The target, citrate lyase acyl carrier protein from Streptococcus pyogenes serotype M1: MDIKQTAVAGSLESSDLMITVSPNDEQTITITLDSSVEKQFGNHIRQLIHQTLVNLKVTAAKVEAVDKGALDCTIQARTIAAVHRAAGIDQYDWKEIDSWNV

The starting binder, an antibody Fv: VH: QVQLVQSGAEVKKPGASVKVSCKASGYTFTGYGINWMRQAPGQGLEWMGWINPEYGYATYADKFQGRVTFTLDTSISTAYMELSRLRSDDTAVYYCARHDSPLGEDYEQKAIWGQGTLVTVSS VL: DVVMTQSPLSLPVTLGQPASISCRSSQSVSYSGGGTFLHWYLQKPGQSPQLLIYLASNRASGVPDRFSGSGSGTDFTLKISRVEAEDVGVYYCMQSLEEPLTFGQGTKLEIK

This is the structural model for those sequences.
């Protein structure tokens, strides 16, 4: 998916993730994470966000995330929503998306 | 049907520990966090913290930091709260409640609290 | 910690009359573009708390439409348009934006 604009999903609520997705002129994916569980799970959270972008066929994005202890399903859902909003796409392939969590 | 069933009432002496169980049924246990609250007799509700079942990490309110531990046994869909170095002012009903997903739909459906466990601390 | 202050703490009401409960937070529990992380619970005598209103204004499943919530930022109101006998209990507001999650002191609603 082609990232065309800046978009946000999620919130700063306890147990949520707020994620901002923007175009990246460097033609790569960059992820900045501020997480309440950074020391134990920061690498996992970054990898889950990155894998979700790859599964959505994103090759270039700037991602800024603030995590308040979100579950994996929340992290993935917020990333999917932010990417779709940032690409200007309102049709989701839920069948394919659901298949990623086997 | 979604349920949280807690262990029975306990009577403890000051300085002891108590471990309250909270058994979940009717939903995917690892898909939701568990909050712990308490309510002293005739008093309001107080949040103690919550545990994320996917990673087994817990967040504790500062008041309880160092005295409370949340654990899980995912094989039997059960959460535990252990409170140590009990004092008489720890006498309360202790509740577990499902920590609902912020994704909206589950938020709407969920007033899922356990029935409560009375812990009495007296000499 | 976000302090939640309810008023009144005791609310005697005549059956069939309206009731109103106020909740104030010590800081905003609303987030721009996100919502309002304020919830209302009822604890009926001898029962666990039950959710009435979530995100300031949404009724939980099975809650009668005589219950309504409103407010934003720091000031919130729960209204009961016509009090019924089963509405007796203690009402709590709760915020979920900042940890620790915090409850108001409770408002005891009684039929006079």
């Amino acid at each position: 998916m082609d990232i065309k604009q800046t978009a946000v999903a999620g919130s700063l609520e306890s147990s949520d993730l707020m994620i901002t997705v923007s175009p990246n002129d460097e033609q790569t994916i960059t992820i900045t994470l501020d997480s309440s569980v950074e020391k134990q799970f920061g690498n996992h959270i970054r990898q889950l966000i990155h894998q979700t972008l790859v599964n959505l066929k994103v090759t270039a994005a700037k991602v800024e995330a603030v995590d308040k202890g979100a579950l994996d399903c929340t992290i993935q859902a917020r990333t999917i929503a932010a990417v779709h909003r940032a690409a200007g796409i309102d049709q989701y392939d839920w069948k394919e998306i659901d298949s990623w969590n086997v | 049907q979604v349920q949280l069933v807690q262990s029975g009432a306990e009577v403890k002496k000051p300085g002891a520990s108590v471990k309250v169980s909270c058994k979940a049924s009717g939903y995917t246990f690892t898909g939701y966090g568990i909050n712990w609250m308490r309510q002293a007799p005739g008093q309001g509700l107080e949040w103690m913290g919550w545990i994320n079942p996917e990673y087994g990490y817990a967040t504790y309110a500062d008041k309880f930091q160092g005295r409370v531990t949340f654990t899980l046994d995912t094989s039997i869909s059960t959460a535990y709260m252990e409170l140590s170095r009990l004092r008489s002012d720890d006498t309360a009903v202790y509740y577990c409640a499902r920590h609902d997903s912020p994704l909206g739909e589950d938020y709407e459906q969920k007033a899922i609290w356990g029935q409560g466990t009375l812990v009495t601390v007296s000499s | 910690d976000v302090v939640m202050t309810q008023s009144p703490l005791s609310l005697p009401v005549t059956l069939g009359q309206p009731a109103s409960i106020s909740c104030r937070s010590s800081q905003s529990v609303s987030y721009s573009g996100g919502g309002t992380f304020l919830h209302w619970y009822l604890q009926k005598p001898g029962q666990s708390p039950q959710l009435l209103i979530y995100l300031a204004s949404n009724r939980a499943s099975g809650v009668p439409d005589r219950f309504s919530g409103s407010g934003s930022g720091t000031d919130f109101t729960l209204k009961i348009s016509r009090v019924e006998a089963e509405d007796v209990g203690v009402y709590y507001c709760m915020q979920s934006l900042e940890e620790p999650l915090t409850f108001g002191q409770g408002t005891k609603l009684e039929i006079k």

The site centred on two stretches of the target, a mostly polar one from Ser11 to Asp16 and a more mixed one from Gly69 to Arg78, with Val37, Phe41 and His44 alongside. The heavy chain (HC) reached all three regions, while the light chain (LC) lay against the first. Binder residues always carry HC or LC here, and unprefixed residues belong to the target. Numbering runs sequentially along each chain and follows no antibody scheme. Nothing was measured in a laboratory: every structure and every outcome was computed.

The first mutant, HC D100Y, replaced a CDR-H3 aspartate that only grazed Ser15. With this swap made, the binder was predicted to bind about as well as the starting design, which remained the baseline. The tyrosine merely brushed Glu13. Neither side chain engaged the target much, which probably explained the tolerance for a change in both size and charge.

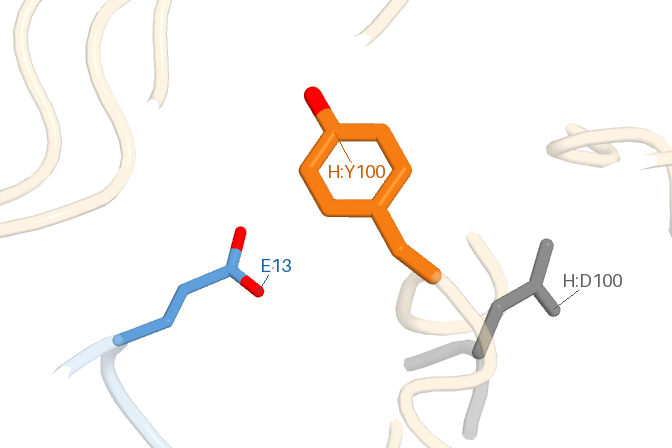
HC D100Y beside Glu13, with the old side chain in gray, the new one in orange and the target in blue. Dashes in these pictures mark polar contacts in a single prediction; a bond that most other predictions lack is treated as absent in the text.

HC Y55R changed a CDR-H2 tyrosine that lay against Phe41, His44 and Asp72 and hydrogen-bonded to the latter two. Once the binder acquired it, the modelled complex was about as stable as before. The arginine kept the contacts with Phe41 and His44 and formed a salt bridge with Asp72, but hydrogen bonds to Gly69 and Arg78 disappeared elsewhere. Gains and losses may have cancelled, and the baseline stayed as it was.

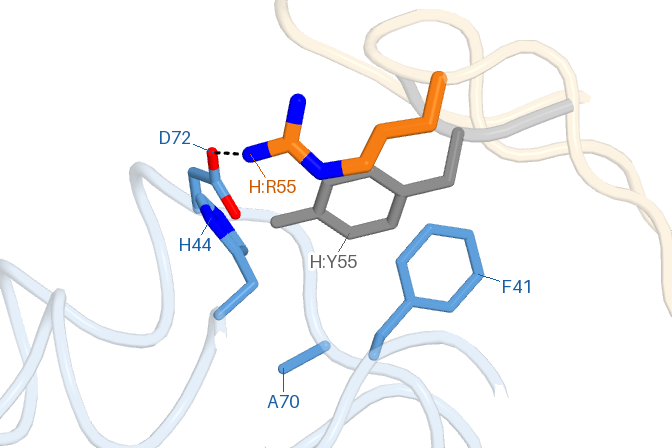
HC Y55R with Phe41, His44, Ala70 and Asp72 of the target.

LC F37R put arginine in place of a CDR-L1 phenylalanine that rested on Ser11 and Glu13. The swap was expected to weaken binding severely. The mutant could not be placed reliably on the target, so its contacts were unknown. Arginine near a glutamate can look attractive, but a flat ring presumably supplied a packing surface that a flexible, charged chain could not replace.

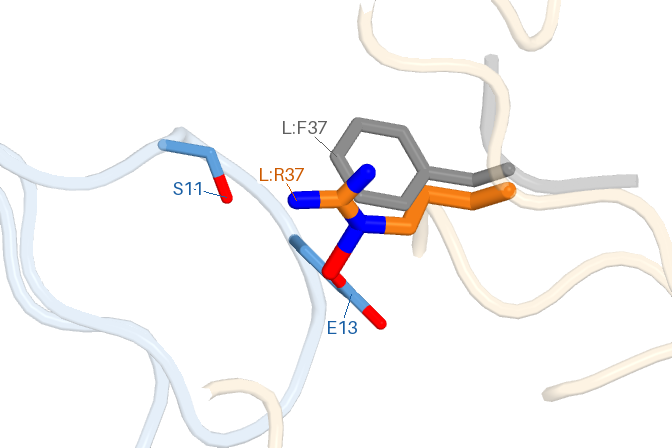
LC F37R with Ser11 and Glu13 of the target.

HC Y107H altered a CDR-H3 tyrosine that hydrogen-bonded to Glu13. Under this swap, predicted affinity went down, and no dependable arrangement of the complex emerged. Histidine can donate a hydrogen bond, but it is shorter than tyrosine and may have failed to reach the glutamate.

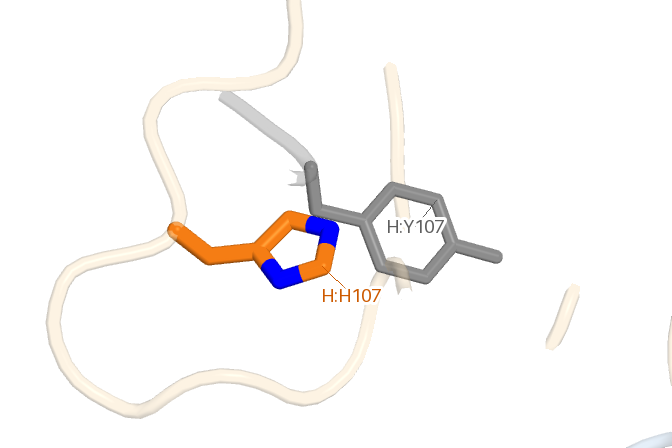
HC Y107H, with the baseline binder superimposed on the mutant's pose.

HC G33L added a side chain to a CDR-H1 glycine in faint contact with Leu71. Judged against the baseline, the mutant's modelled hold was neither firmer nor looser. The leucine settled against Ser15 and Leu71, while Ser15 lost its hydrogen bond with HC His99 and bonded to HC Ser101 instead. The added bulk seemed to rearrange the interface without improving it.

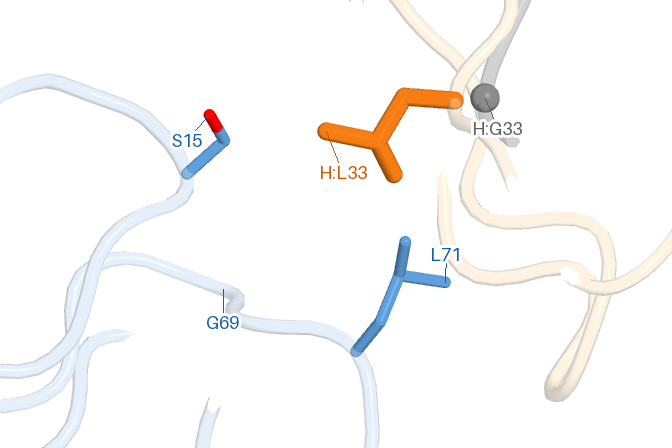
HC G33L with Ser15, Gly69 and Leu71 of the target.

HC Y55L returned to the tyrosine that touched Phe41 and hydrogen-bonded to His44 and Asp72. With leucine there, the binder was predicted to bind about equally well. Packing against Phe41 and His44 survived, although the hydrogen bonds did not. Since tyrosine, arginine and leucine fared alike, those bonds probably gave little net benefit, as often happens when polar groups can bond to water instead.

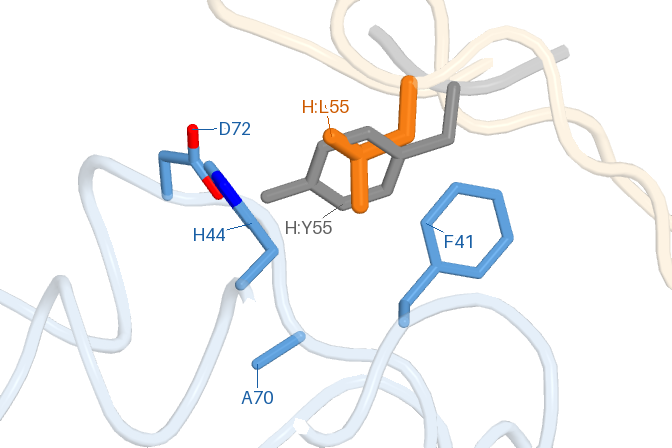
HC Y55L with Phe41, His44, Ala70 and Asp72 of the target.

HC L103Q introduced an amide where a CDR-H3 leucine leaned on Thr74 and Ala77. The resulting complex was computed to be about as stable as before. Glutamine retained the contact with Ala77, and the neighbouring HC Pro102 shifted its backbone hydrogen bonding from Arg78 to Thr74. The loop apparently could adjust to a polar residue here.

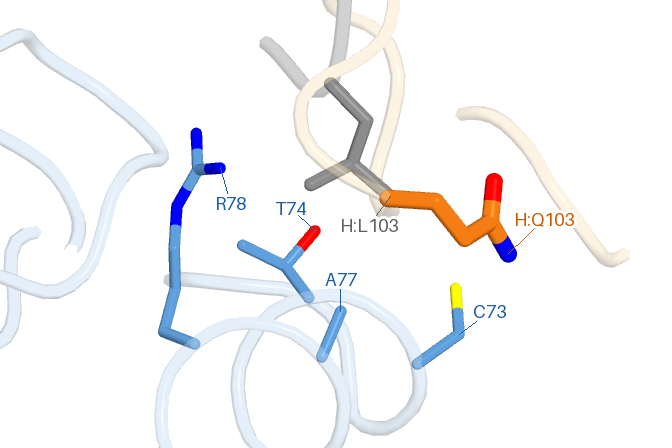
HC L103Q with Cys73, Thr74, Ala77 and Arg78 of the target.

HC Y55R/Q109R combined the earlier swap of the tyrosine at Phe41, His44 and Asp72 with a change to a CDR-H3 glutamine that had no lasting contact with the target. The pair was expected to improve binding, and it became the baseline. HC Arg55 touched Phe41, hydrogen-bonded to the Ala70 backbone and formed a salt bridge with Asp72, while HC Arg109 formed another with Glu13. Because HC Y55R alone had been neutral, the new pairing with Glu13 was the likelier source of the gain. HC Q109R was never tried alone, however, so the arginines may have depended on each other.

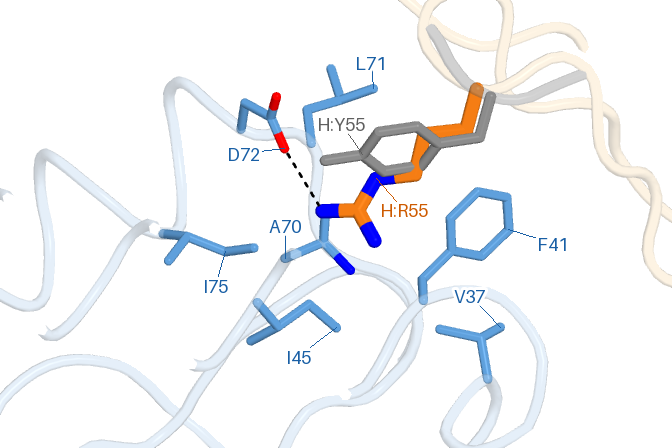
HC Y55R in the double mutant, with target residues including Phe41, Ala70, Leu71 and Asp72.

HC S101P replaced a CDR-H3 serine that just reached Thr74. Under this swap, computed affinity went up, and the proline joined both arginines in the baseline. Its ring lay against Leu71 and Cys73, while HC Pro102 gained contact with Ser15 and a backbone hydrogen bond to Thr74. Proline offers a nonpolar surface and restricts the backbone, so it may have both matched this hydrophobic patch and held the loop in a suitable shape.

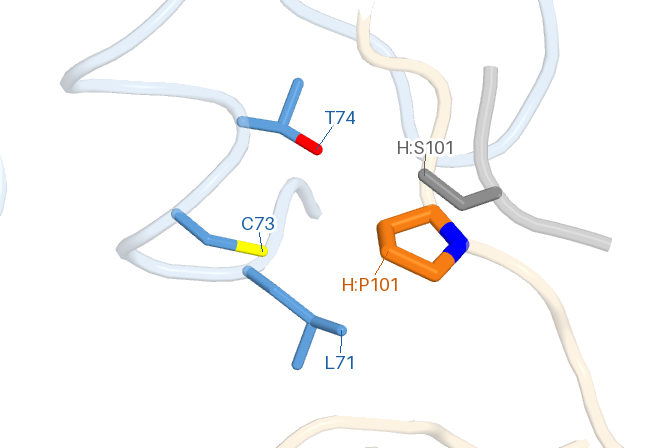
HC S101P with Leu71, Cys73 and Thr74 of the target.

HC Y57N shortened a CDR-H2 tyrosine that spread across Val37, Gln40 and Phe41. Compared with the baseline, the mutant's predicted hold was looser. Asparagine kept only the contact with Phe41, and among other shifts HC Pro101 parted from Leu71. A small polar amide was probably a poor cover for this largely nonpolar surface.

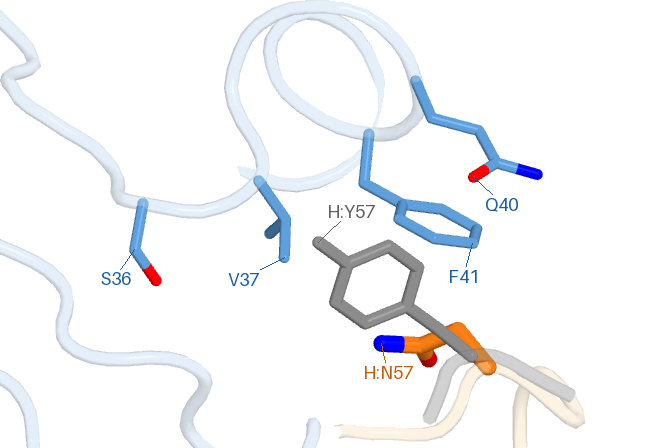
HC Y57N with Ser36, Val37, Gln40 and Phe41 of the target.

HC Y57L exchanged the same tyrosine, over Val37, Gln40 and Phe41, for leucine. With this swap made, the binder was expected to bind about as well as the baseline, which kept its tyrosine. Leucine lost Gln40 but still touched both Val37 and Phe41. Set beside the similarly sized asparagine, it suggested that hydrophobic coverage mattered more here than an aromatic ring or a hydroxyl.

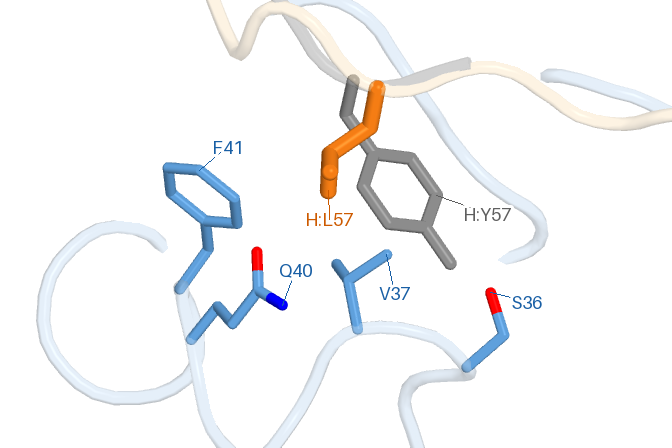
HC Y57L with Ser36, Val37, Gln40 and Phe41 of the target.

HC G31V changed a CDR-H1 glycine that skimmed Leu71 and Cys73. Once the binder carried valine, the modelled complex was less stable. The new residue touched the same pair just as lightly, and scattered gains and losses elsewhere gave no clear explanation. A branched side chain may have disfavoured a backbone shape that glycine allowed.

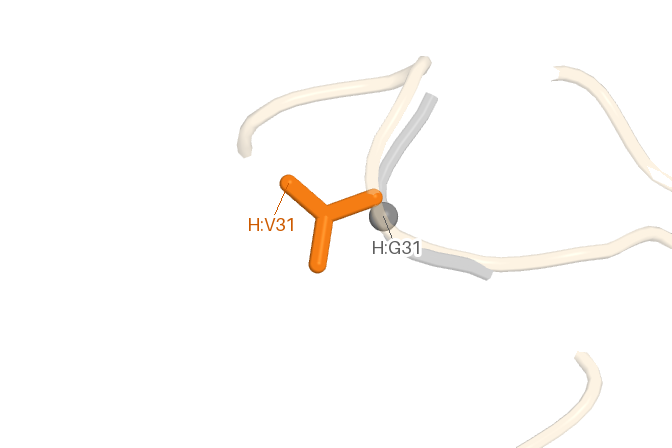
Close-up of HC G31V.

HC E54H/R109E changed two charged residues. The glutamate had touched Leu71 and Asp72, bonding to the Asp72 backbone despite their like charges, and the arginine had formed the salt bridge with Glu13. Together the swaps were expected to weaken binding. HC His54 hydrogen-bonded to Asp72 but left Leu71, and HC Glu109 made no persistent contact. Loss of the salt bridge plausibly outweighed any relief of repulsion at Asp72, although neither swap was tested separately.

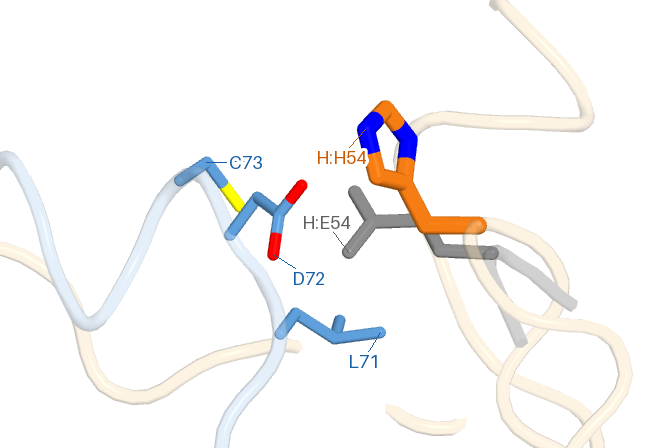
HC E54H in the double mutant, with Leu71, Asp72 and Cys73 of the target.

HC P102E/LC Y31H involved both chains. The proline had sat against Ser15 and Asp16 with a backbone hydrogen bond to Thr74, and the tyrosine had touched Met18. Under these swaps, predicted affinity fell sharply, and the pose was too uncertain for contacts to be read. Glutamate could have loosened the loop or been repelled by Asp16, and histidine could have packed less well, but their shares of the loss could not be separated.

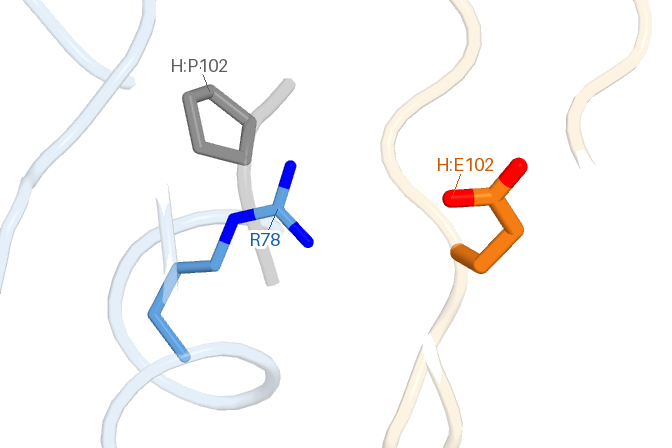
HC P102E with Arg78 of the target, the baseline binder superimposed on the double mutant's pose.

HC H99D replaced a CDR-H3 histidine that touched and hydrogen-bonded to Ser15. Judged against the baseline, the mutant's predicted hold was firmer, and the swap was kept. The aspartate itself had no consistent contact with the target. Around it, HC Trp50 gained contact with Gly69, the HC Gly104 backbone bonded to Arg78, and HC Tyr107 bonded to Glu13, while some contacts with Ser14 and Ser15 were lost. The benefit was therefore probably indirect, with the smaller, acidic residue letting its neighbours settle differently.

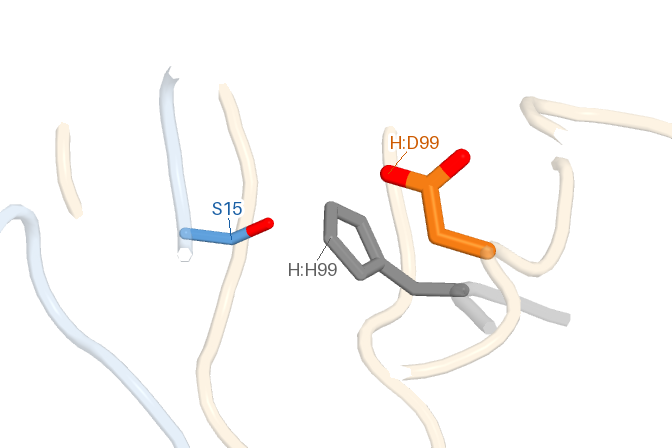
HC H99D with Ser15 of the target.

The best design overall carried HC Y55R/H99D/S101P/Q109R: VH: QVQLVQSGAEVKKPGASVKVSCKASGYTFTGYGINWMRQAPGQGLEWMGWINPERGYATYADKFQGRVTFTLDTSISTAYMELSRLRSDDTAVYYCARDDPPLGEDYERKAIWGQGTLVTVSS VL: DVVMTQSPLSLPVTLGQPASISCRSSQSVSYSGGGTFLHWYLQKPGQSPQLLIYLASNRASGVPDRFSGSGSGTDFTLKISRVEAEDVGVYYCMQSLEEPLTFGQGTKLEIK

It was predicted to bind far better than the starting design, although confidence in its modelled interface was only moderate.

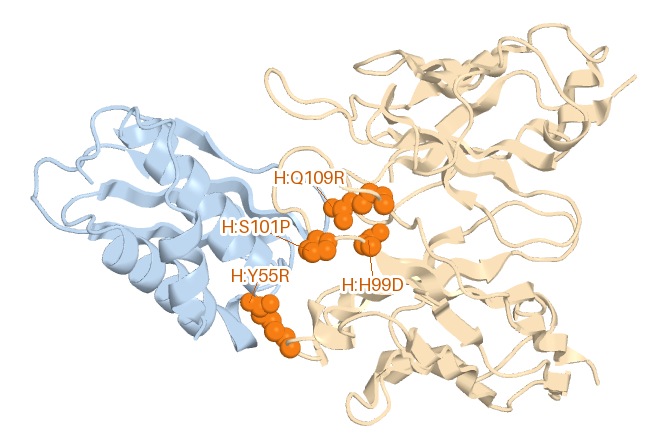
The whole final complex, with the target in pale blue, the binder in pale orange and the side chains that differ from the start as orange spheres.

The predictions favoured a binder that surrounded Glu13 and the adjoining serines. In the final model, HC Arg109 supplied a positive charge for Glu13 and hydrogen bonds to Ser14 and Ser15. HC Tyr107 and LC Ser96 also bonded to the glutamate, LC Phe37 laid a ring against it, and HC Trp50 and LC Glu99 met the serines. At HC 99, a small acidic residue was preferred to histidine, even at the cost of a direct contact.

Across the rest of the site, the predictions favoured compact nonpolar packing: proline at HC 101 against Leu71 and Cys73, with HC Pro102 retained beside it, and tyrosine or leucine at HC 57 over Val37 and Phe41. HC 55 accepted several side chains that reached Phe41, and HC 33, 100 and 103 each tolerated the one swap tried. The predictions argued against arginine at LC 37, histidine at HC 107, a small polar residue at HC 57 and valine at HC 31. On the weaker evidence of double mutants, they also discouraged acidic side chains at HC 102 and 109, which faced the target's own Asp16 and Glu13.